# Mutating a minibinder against an MBL fold metallo-hydrolase

The target was an MBL fold metallo-hydrolase from Actinomycetes.

Target sequence: MSQAIADHEVAENVFLFTGTSVNWIILRDGKDLTLIDAGWEGDAPEVERTIRLLGRPEDVHAVLLTHAHSDHTGALELLHETYGVPVWMSPAEVPNATGEHVEQAGTADVVRMMYRPQAIRWAVDMVKVGGLKQITTPSAESFPEEGPLELPGRPVPIATPGHTDGHTSYHLPSVGGVVTGDALVSGHPTLKGLGPRLLPGGFTHDAEQAVQSLRVLRDIDARMFLPGHGPVWYGSLKESVDEALAHVDDRNTGLDG

Starting binder sequence: MRRFSIEDLKEAYENADSFTDDDLEDYAEAVLDNADYFLENPEDEEELLNFFMEKFPLDREEAKFLLELLKEAAKEYRREREGRR

Modelled complex:
């Protein structure tokens, strides 16, 4: 148990866990926990298991979303219905979560992007964990306040739209980290290699806005980012964002001819 | 004009490493545009499953997941085209 937990602690009381090619974050303050993102539906047992490694589901004060794509929302209804955990996100993201205005790559987009062997393996795994199901999060609510949240880890929501209109990153000033969700990733089966990147344009609602949001992240004084996909990435946000920008292709804005 | 076939799909995957991202996107669009042709015939489905198992070292259940993905993608693609019209 302690060995497994230590492998996931990326900073003091900050834990990054990986499900089916997607990450979620647990922040700990004593017995009290904050969850950021929640995996695929089929990852939900693992999400609960990782909470139980660190405490109790009843002591999760809230689940925060970076965005409401189906690979980040899988355990939300389980946690809310079973343990009463509040589910919070940007007001702009709530319609995506409830299904009123869906902003997610479809299965046709997945097919357009699965041309590498590891992307095929990922596509199979995605289907296994319920990635083809239309799921919604009826319990989704807006953040209760602006600025730093009164939660374990004291995360600070930062609007980083583009991947979805309501995409949020979470600054963790006490450890010098930023939970970036899909605004900035460090790897994915549809990408070559590891390192700071945007996801392929087919996964992103507004590619131009996503590039603009990288500039917001760049200005954050931090020593690491905790992505929705790929390993934790150490180094200044300035350097990481500059690397991601160097890989940006204007074709991701819909100008690919 | 000859429609894009299962044999064309097999050829695309055999040569995928030499294709540009634009080439691969073109093949994906051809698959989606012809999905009804591929997926309405049980014999074509069986041939496609066998291809997946051989090409991607998948067992039969895993290949079926990939086939399920293609079927859902075809439904979505059809809706996309109807929405544009």
């Amino acid at each position: 148990m302690s060995q497994a937990i230590a492998d996931h602690e990326v900073a003091e009381n900050v834990f990054l866990f990986t499900g089916t090619s997607v990450n979620w974050i647990i922040l700990r303050d004593g017995k009290d926990l904050t969850l950021i993102d929640a995996g695929w539906e089929g990852d939900a047992p693992e999400v609960e298991r990782t909470i139980r490694l660190l405490g109790r589901p009843e002591d999760v004060h809230a689940v925060l979303l970076t965005h409401a794509h189906s690979d980040h929302t899988g355990a939300l209804e389980l946690l809310h219905e079973t343990y009463g955990v509040p589910v919070w996100m940007s007001p702009a993201e709530v319609p995506n979560a409830t299904g009123e205005h869906v902003e997610q790559a479809g299965t046709a987009d997945v097919v357009r992007m699965m041309y590498r062997p590891q992307a095929i393996r990922w596509a199979v795994d995605m289907v296994k964990v319920g990635g083809l199901k239309q799921i919604t999060t009826p319990s989704a609510e807006s953040f209760p306040e602006e600025g730093p949240l009164e939660l374990p880890g004291r995360p600070v929501p930062i609007a980083t739209p583009g991947h979805t209109d309501g995409h949020t990153s979470y600054h963790l000033p006490s450890v010098g980290g930023v939970v970036t969700g899909d605004a900035l990733v460090s790897g994915h089966p549809t990408l070559k290699g590891l390192g700071p990147r945007l996801l392929p344009g087919g996964f992103t609602h507004d590619a131009e806005q996503a590039v603009q949001s990288l500039r917001v992240l760049r200005d954050i004084d931090a020593r690491m980012f905790l992505p929705g996909h790929g390993p934790v990435w150490y180094g200044s946000l300035k350097e990481s964002v500059d690397e991601a920008l160097a890989h940006v292709d204007d074709r991701n804005t819909g100008l690919d001819g | 004009m000859r429609r894009f076939s299962i044999e064309d799909l097999k050829e695309a995957y055999e040569n995928a490493d030499s294709f540009t991202d634009d080439d691969l996107e073109d093949y994906a669009e051809a698959v989606l545009d012809n999905a009804d042709y591929f997926l309405e015939n049980p014999e074509d489905e069986e041939e496609l499953l066998n291809f997946f198992m051989e090409k991607f070292p998948l067992d039969r259940e895993e290949a079926k997941f990939l086939l399920e993905l293609l079927k859902e993608a075809a439904k979505e693609y059809r809706r996309e085209r109807e929405g544009r019209r």

Every structure and binding outcome described here was computed, not measured.

1. A12F/N41D/F56K/E76Q was predicted to impair binding, so the starting design remained the parent sequence. In the binder's fourth helix, E76 had hydrogen bonded to the backbone of target residues T107 and A108. Glutamine kept the bonds to T107 but lost the one to A108. K56 rested against target I120 as phenylalanine had, placing a charged residue by a hydrophobic one, while positions 12 and 41 made no steady contact. Either interface change could have contributed.

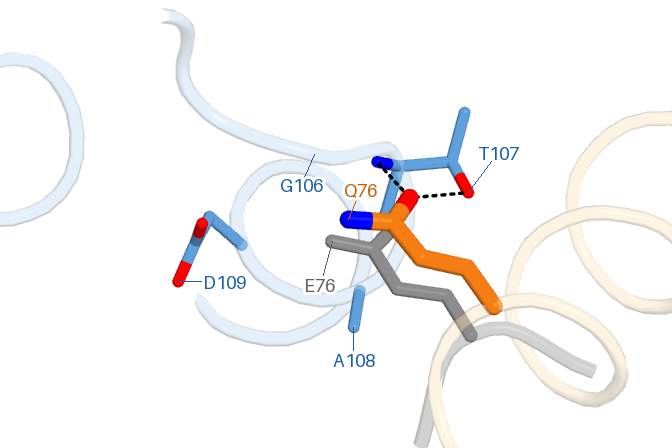
E76Q, with the old side chain in gray, the new one in orange, and target residues G106, T107, A108 and D109 in blue. In every panel, a dashed line is a polar contact in that particular model; only those that persist from model to model count as bonds in the text.

2. L69F/A73G/E76Q, all in helix 4, gave a predicted loss. Binder L69 had sat against target T107, V110, M114 and M126, and the larger phenylalanine also reached V111, A123, V127 and L132. Glycine at 73 gave up alanine's backbone hydrogen bond to target T107 and most of its packing, and Q76 kept only its backbone-directed hydrogen bonds. The ring's wider reach did not make this a better combination.

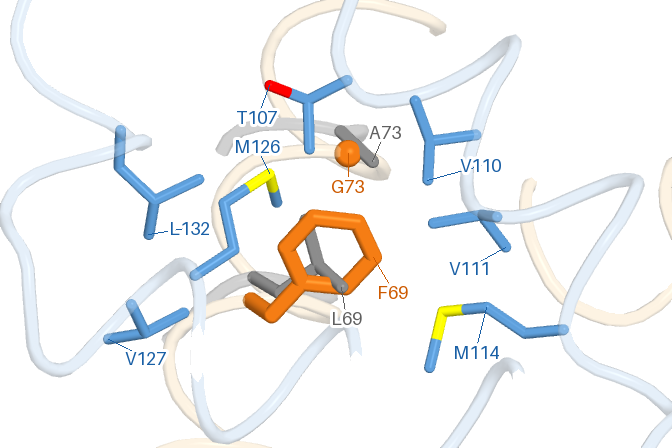
L69F and A73G beside target T107, V110, V111, M114, M126, V127 and L132.

3. For A28I/E29L/E72R, the prediction was weaker binding. In helix 2, leucine at 29 still touched target R112 but could not form glutamate's salt bridge, and I28 leaned on target V111 instead of R112. Binder L32 lost its hold on R112 too. In helix 4, R72 gained a hydrogen bond to the backbone of target L132, which apparently did not make up for the disruption around the arginine.

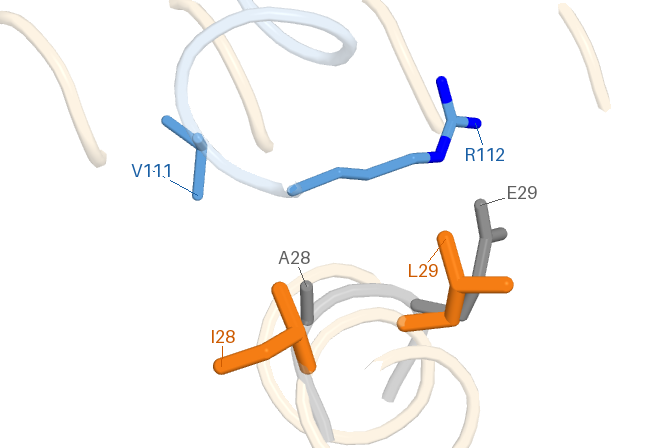
A28I and E29L with target V111 and R112.

4. D21P/L24H/F56M/F65A was predicted to improve binding and became the parent sequence. In helix 2, P21 picked up a contact with target L255, and H24 took over leucine's place against target Y115. The other mutations reduced contact: M56 only grazed target I120, and A65 kept target V127 but no longer reached K128. Removing bulky rings may have let the helices settle more comfortably, but the contacts do not clearly explain the gain.

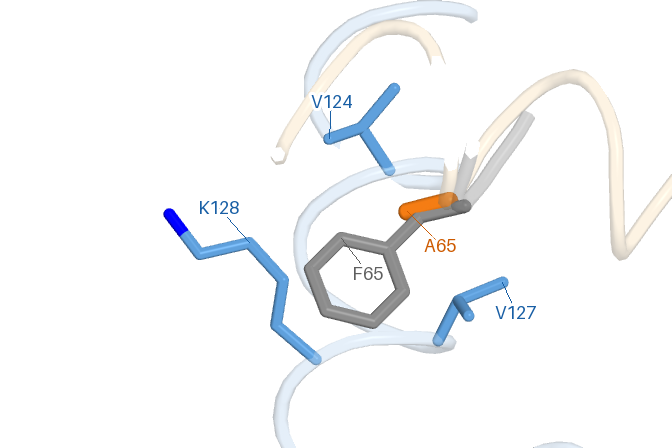
F65A facing target V124, V127 and K128.

5. A large predicted loss followed P21D/L69M/E76Y. Restoring aspartate at 21 removed the contact with target L255. Methionine at 69 left target T107 and extended toward M126, V127 and L132, while tyrosine at 76 touched T107 without making glutamate's hydrogen bonds. Binder P57 also lost its backbone hydrogen bond to target R121. The damage may have been cumulative.

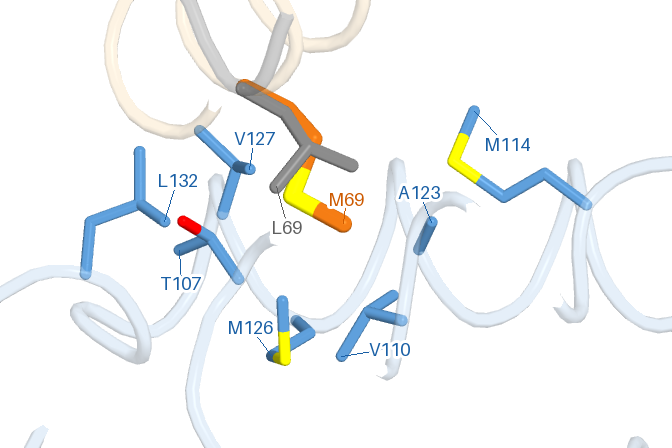
L69M among target T107, V110, M114, A123, M126, V127 and L132.

6. L58M/A65I/L66V/E76S left predicted binding about the same, and the parent sequence was kept. The short serine at 76 lost the hydrogen bonds to target T107, M58 loosened from target V124, and position 66 stayed in light contact. Meanwhile, I65 spread across target V124, V127 and K128, and the binder shifted so that its Y13 and A16 met target Y115. These changes may have offset one another. In this setting, at least, E76 was dispensable.

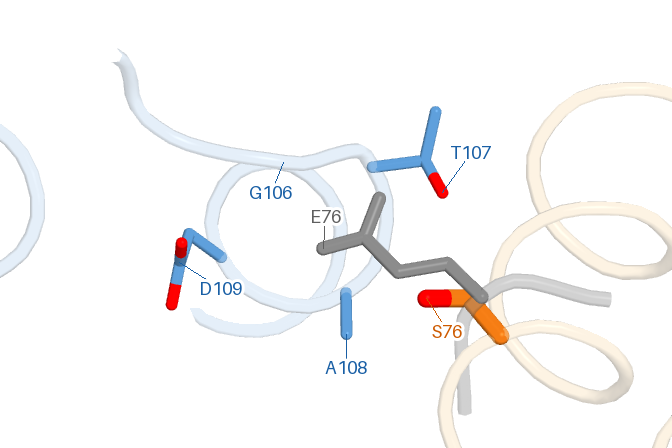
E76S next to target G106, T107, A108 and D109.

7. D17E/P21E/P57G made little difference to predicted binding and was not carried forward. E21 gave up proline's contact with target L255 and only brushed Y115 and R251. In the loop before helix 4, G57 lost the backbone hydrogen bond to target R121, while position 17 had no steady contact before or after. Neither proline therefore seemed essential, which argues against crediting step 4 to P21 alone.

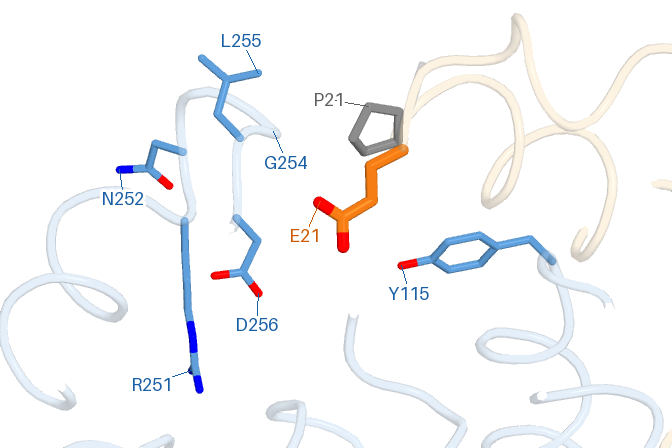
P21E near target Y115, R251 and L255.

8. A28F/M56W/L58Q/E68Y was predicted to impair binding severely. Like isoleucine before it, F28 contacted target V111 instead of R112, and binder L32 again lost R112, suggesting little room for bulk at 28. The polar Q58 abandoned target V124, although the large W56 now lay across I120, R121 and V124. Y68 kept the existing contact with target L132. The added aromatic surface may have come at the cost of overall fit.

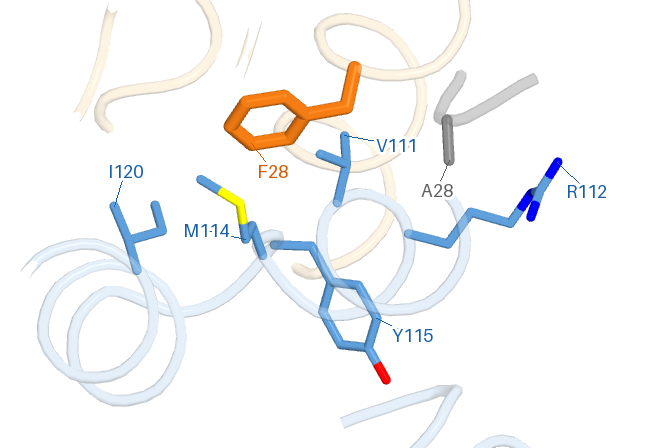
A28F with target V111, R112, M114, Y115 and I120.

9. E68M/L69E/L70I/E76H produced a large predicted loss. The variant could not be placed reliably on the target, so its contacts are unknown. In the parent sequence, L69 had nestled against target T107, V110 and M114, and L70 against V111. Burying a carboxylate in such a hydrophobic patch is usually costly, making L69E a plausible culprit, though the residues that had met target L132 (E68) and bonded to T107 (E76) changed too.

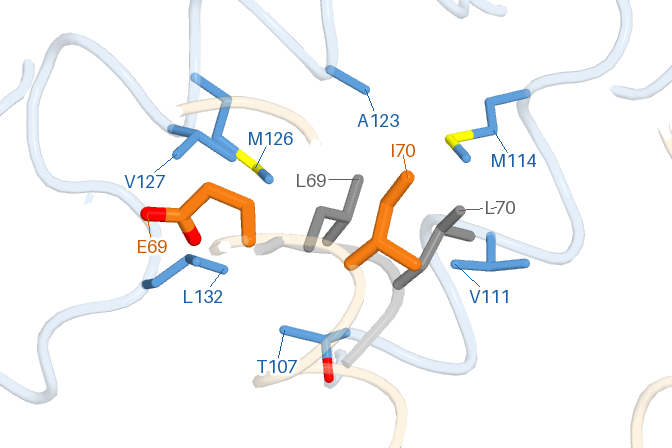
L69E and L70I, laid onto the parent sequence's pose, with target T107, V111, M114, A123, M126, V127 and L132.

10. With E29N/L58N/A73Q, predicted binding again fell sharply, and no dependable bound arrangement emerged. The old contacts suggest reasons. Neutral N29 could not replace the salt bridge to target R112, and N58 was a polar substitute for the leucine on target V124. Glutamine at 73 probably needed more space than alanine had occupied against target T107 and V111.

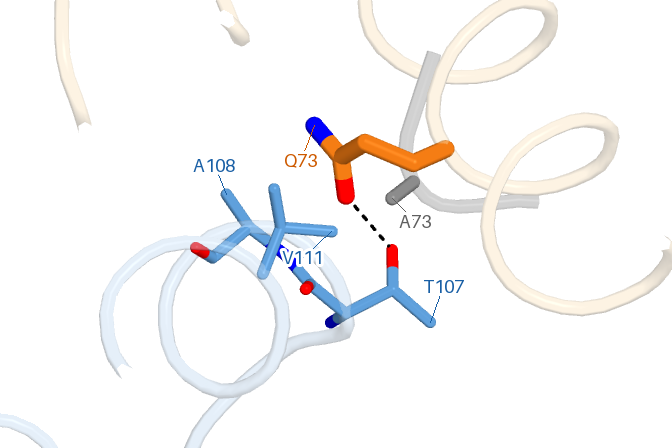
A73Q opposite target T107, A108 and V111.

11. A16I/D17E/A73G brought a predicted gain and became the new parent sequence. In helix 1, A16 had only skimmed target Y115, whereas isoleucine lay against Y115, R116 and P117, and E17 also reached P117. G73 lost its backbone hydrogen bond and most of its packing around target T107, as in step 2. Since D17E had already appeared in a neutral step and A73G in a losing one, the larger hydrophobic side chain at 16 is the likeliest contributor, although it was not tested alone.

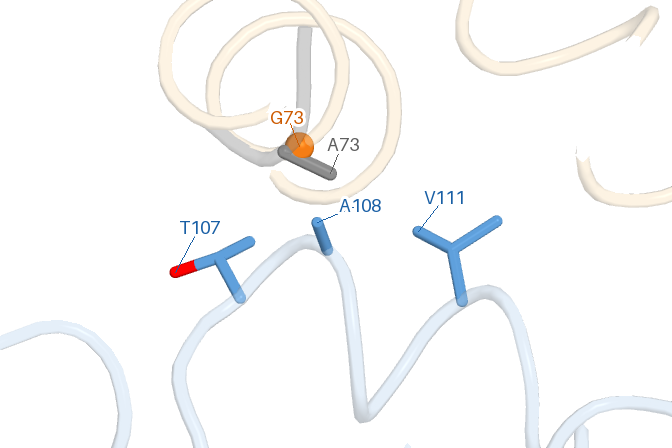
A73G opposite target T107, A108 and V111.

12. A28D/E62D/E80D was predicted to weaken binding greatly. Aspartate has glutamate's charge but is one carbon shorter. D80 no longer formed a salt bridge with target R112, and D28 touched that arginine without supplying one. D62 kept the bridges to target R121 and K128 but stopped packing against K128. Helix 1 also lost contacts with target R116, P117 and I120. Reach may matter here as well as charge.

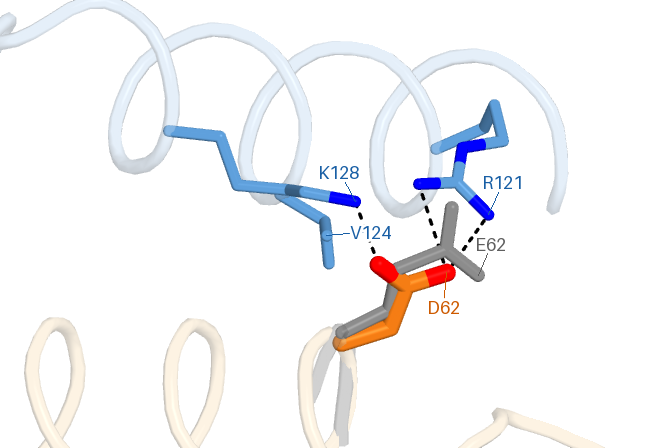
E62D with target R121, V124 and K128.

13. Y13L/L69F/E76Q led to a steep predicted loss. Binder Y13 had rested on target I120, which leucine scarcely reached. F69 again touched a wider patch, but neighboring binder L66 lost target M114 and V124, as though the ring were propping the helix away. Q76 kept its hydrogen bonds to the target backbone and added one to D109, so the other two mutations look more suspect.

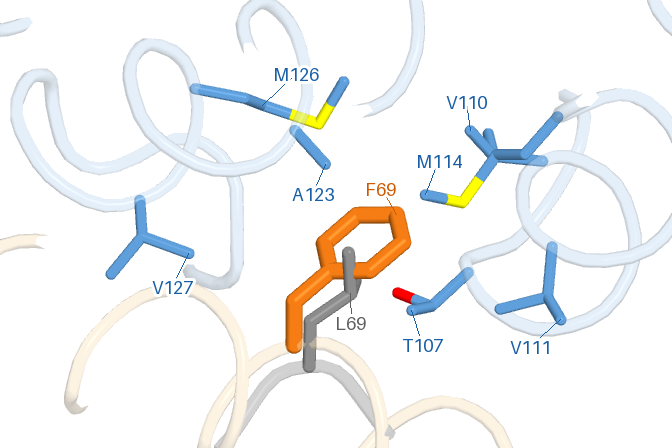
L69F among target T107, V110, V111, M114, A123, M126 and V127.

14. Y13F/I16A/S18Y/H24Q was predicted to impair binding. Returning to alanine at 16 kept target Y115 but released R116 and P117. Q24 still touched Y115, but without the hydrogen bond histidine had made to its backbone. F13 held target I120 and added M114, and position 18 made no steady contact. A looser grip on the target's Y115 loop would fit both this result and step 11.

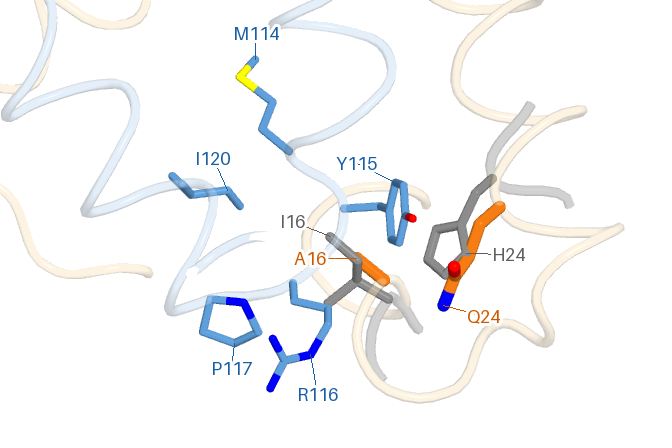
I16A and H24Q beside target M114, Y115, R116, P117 and I120.

15. The predicted loss from Y13L/I16G/H24F/L58F was large. L13 came off target I120, and glycine at 16, which has no side chain and tends to destabilize helices, made only glancing contact with target Y115 and R116. F24 spread over target R112, M114 and Y115 but lost histidine's hydrogen bond, while F58 added target I120 and R121. The new ring contacts apparently could not replace what helix 1 and H24 had provided.

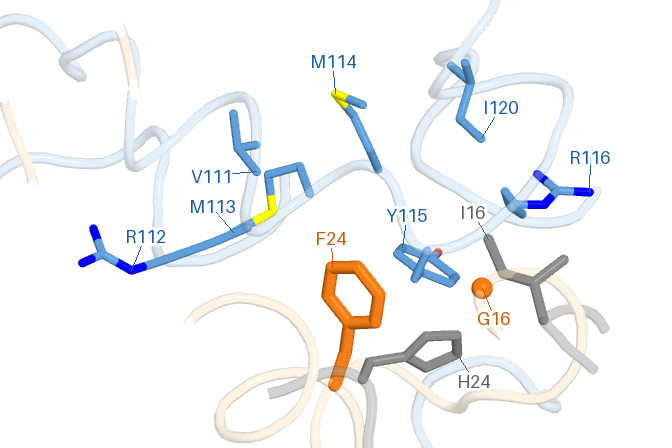
H24F and I16G with target R112, M114, Y115, R116 and I120.

16. Y13L/L67I/L69F was also predicted to impair binding substantially. L13 hardly met target I120, binder I16 slipped off target R116 and P117, and position 67 had no steady contact either way. F69 made the same broad contacts as before. Every variant containing Y13L or L69F fared worse than its parent sequence, although neither mutation was isolated.

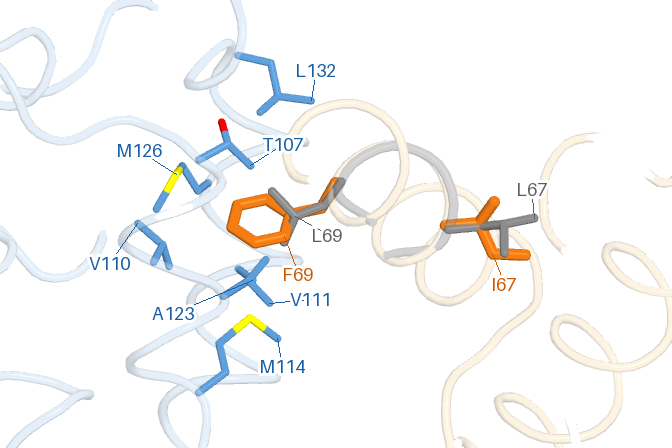
L69F and L67I with target T107, V110, V111, M114, A123, M126 and L132.

The best design came from step 11 and carried A16I/D17E/D21P/L24H/F56M/F65A/A73G. It was predicted to bind far better than the starting design, with a confidently modelled interface.

Final binder sequence: MRRFSIEDLKEAYENIESFTPDDHEDYAEAVLDNADYFLENPEDEEELLNFFMEKMPLDREEAKALLELLKEGAKEYRREREGRR

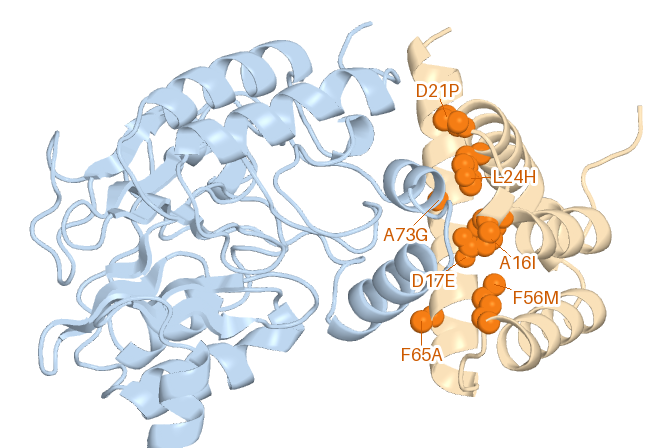
The final complex, with the target in pale blue, the binder in pale orange, and side chains that differ from the start as orange spheres.

The predictions favored an aliphatic core on the binder: L69 against target V110, M114, A123 and V127, flanked by L66 and L70, with L58 on target V124. Beside it, they favored holding the target's Y115 to I120 stretch with an aromatic residue at 13, a branched hydrophobic one at 16 and a hydrogen-bonding histidine at 24. Around the edge, they favored glutamates, with E29 and E80 pairing with target R112, and E62 with R121 and K128. Binder E76 bonded to the target backbone at T107 and A108, though serine was tolerated in one combination.

The predictions also favored small residues at binder positions 28 and 73, while 65 accepted alanine or isoleucine. They disfavored variants that replaced L69 with an aromatic, charged or longer side chain, put a polar residue at 58, trimmed 13 or 16, or shortened or neutralized the acids facing target R112. Because mutations always came in groups, each of these preferences is an inference, but touching more of the target was repeatedly not enough to improve predicted binding.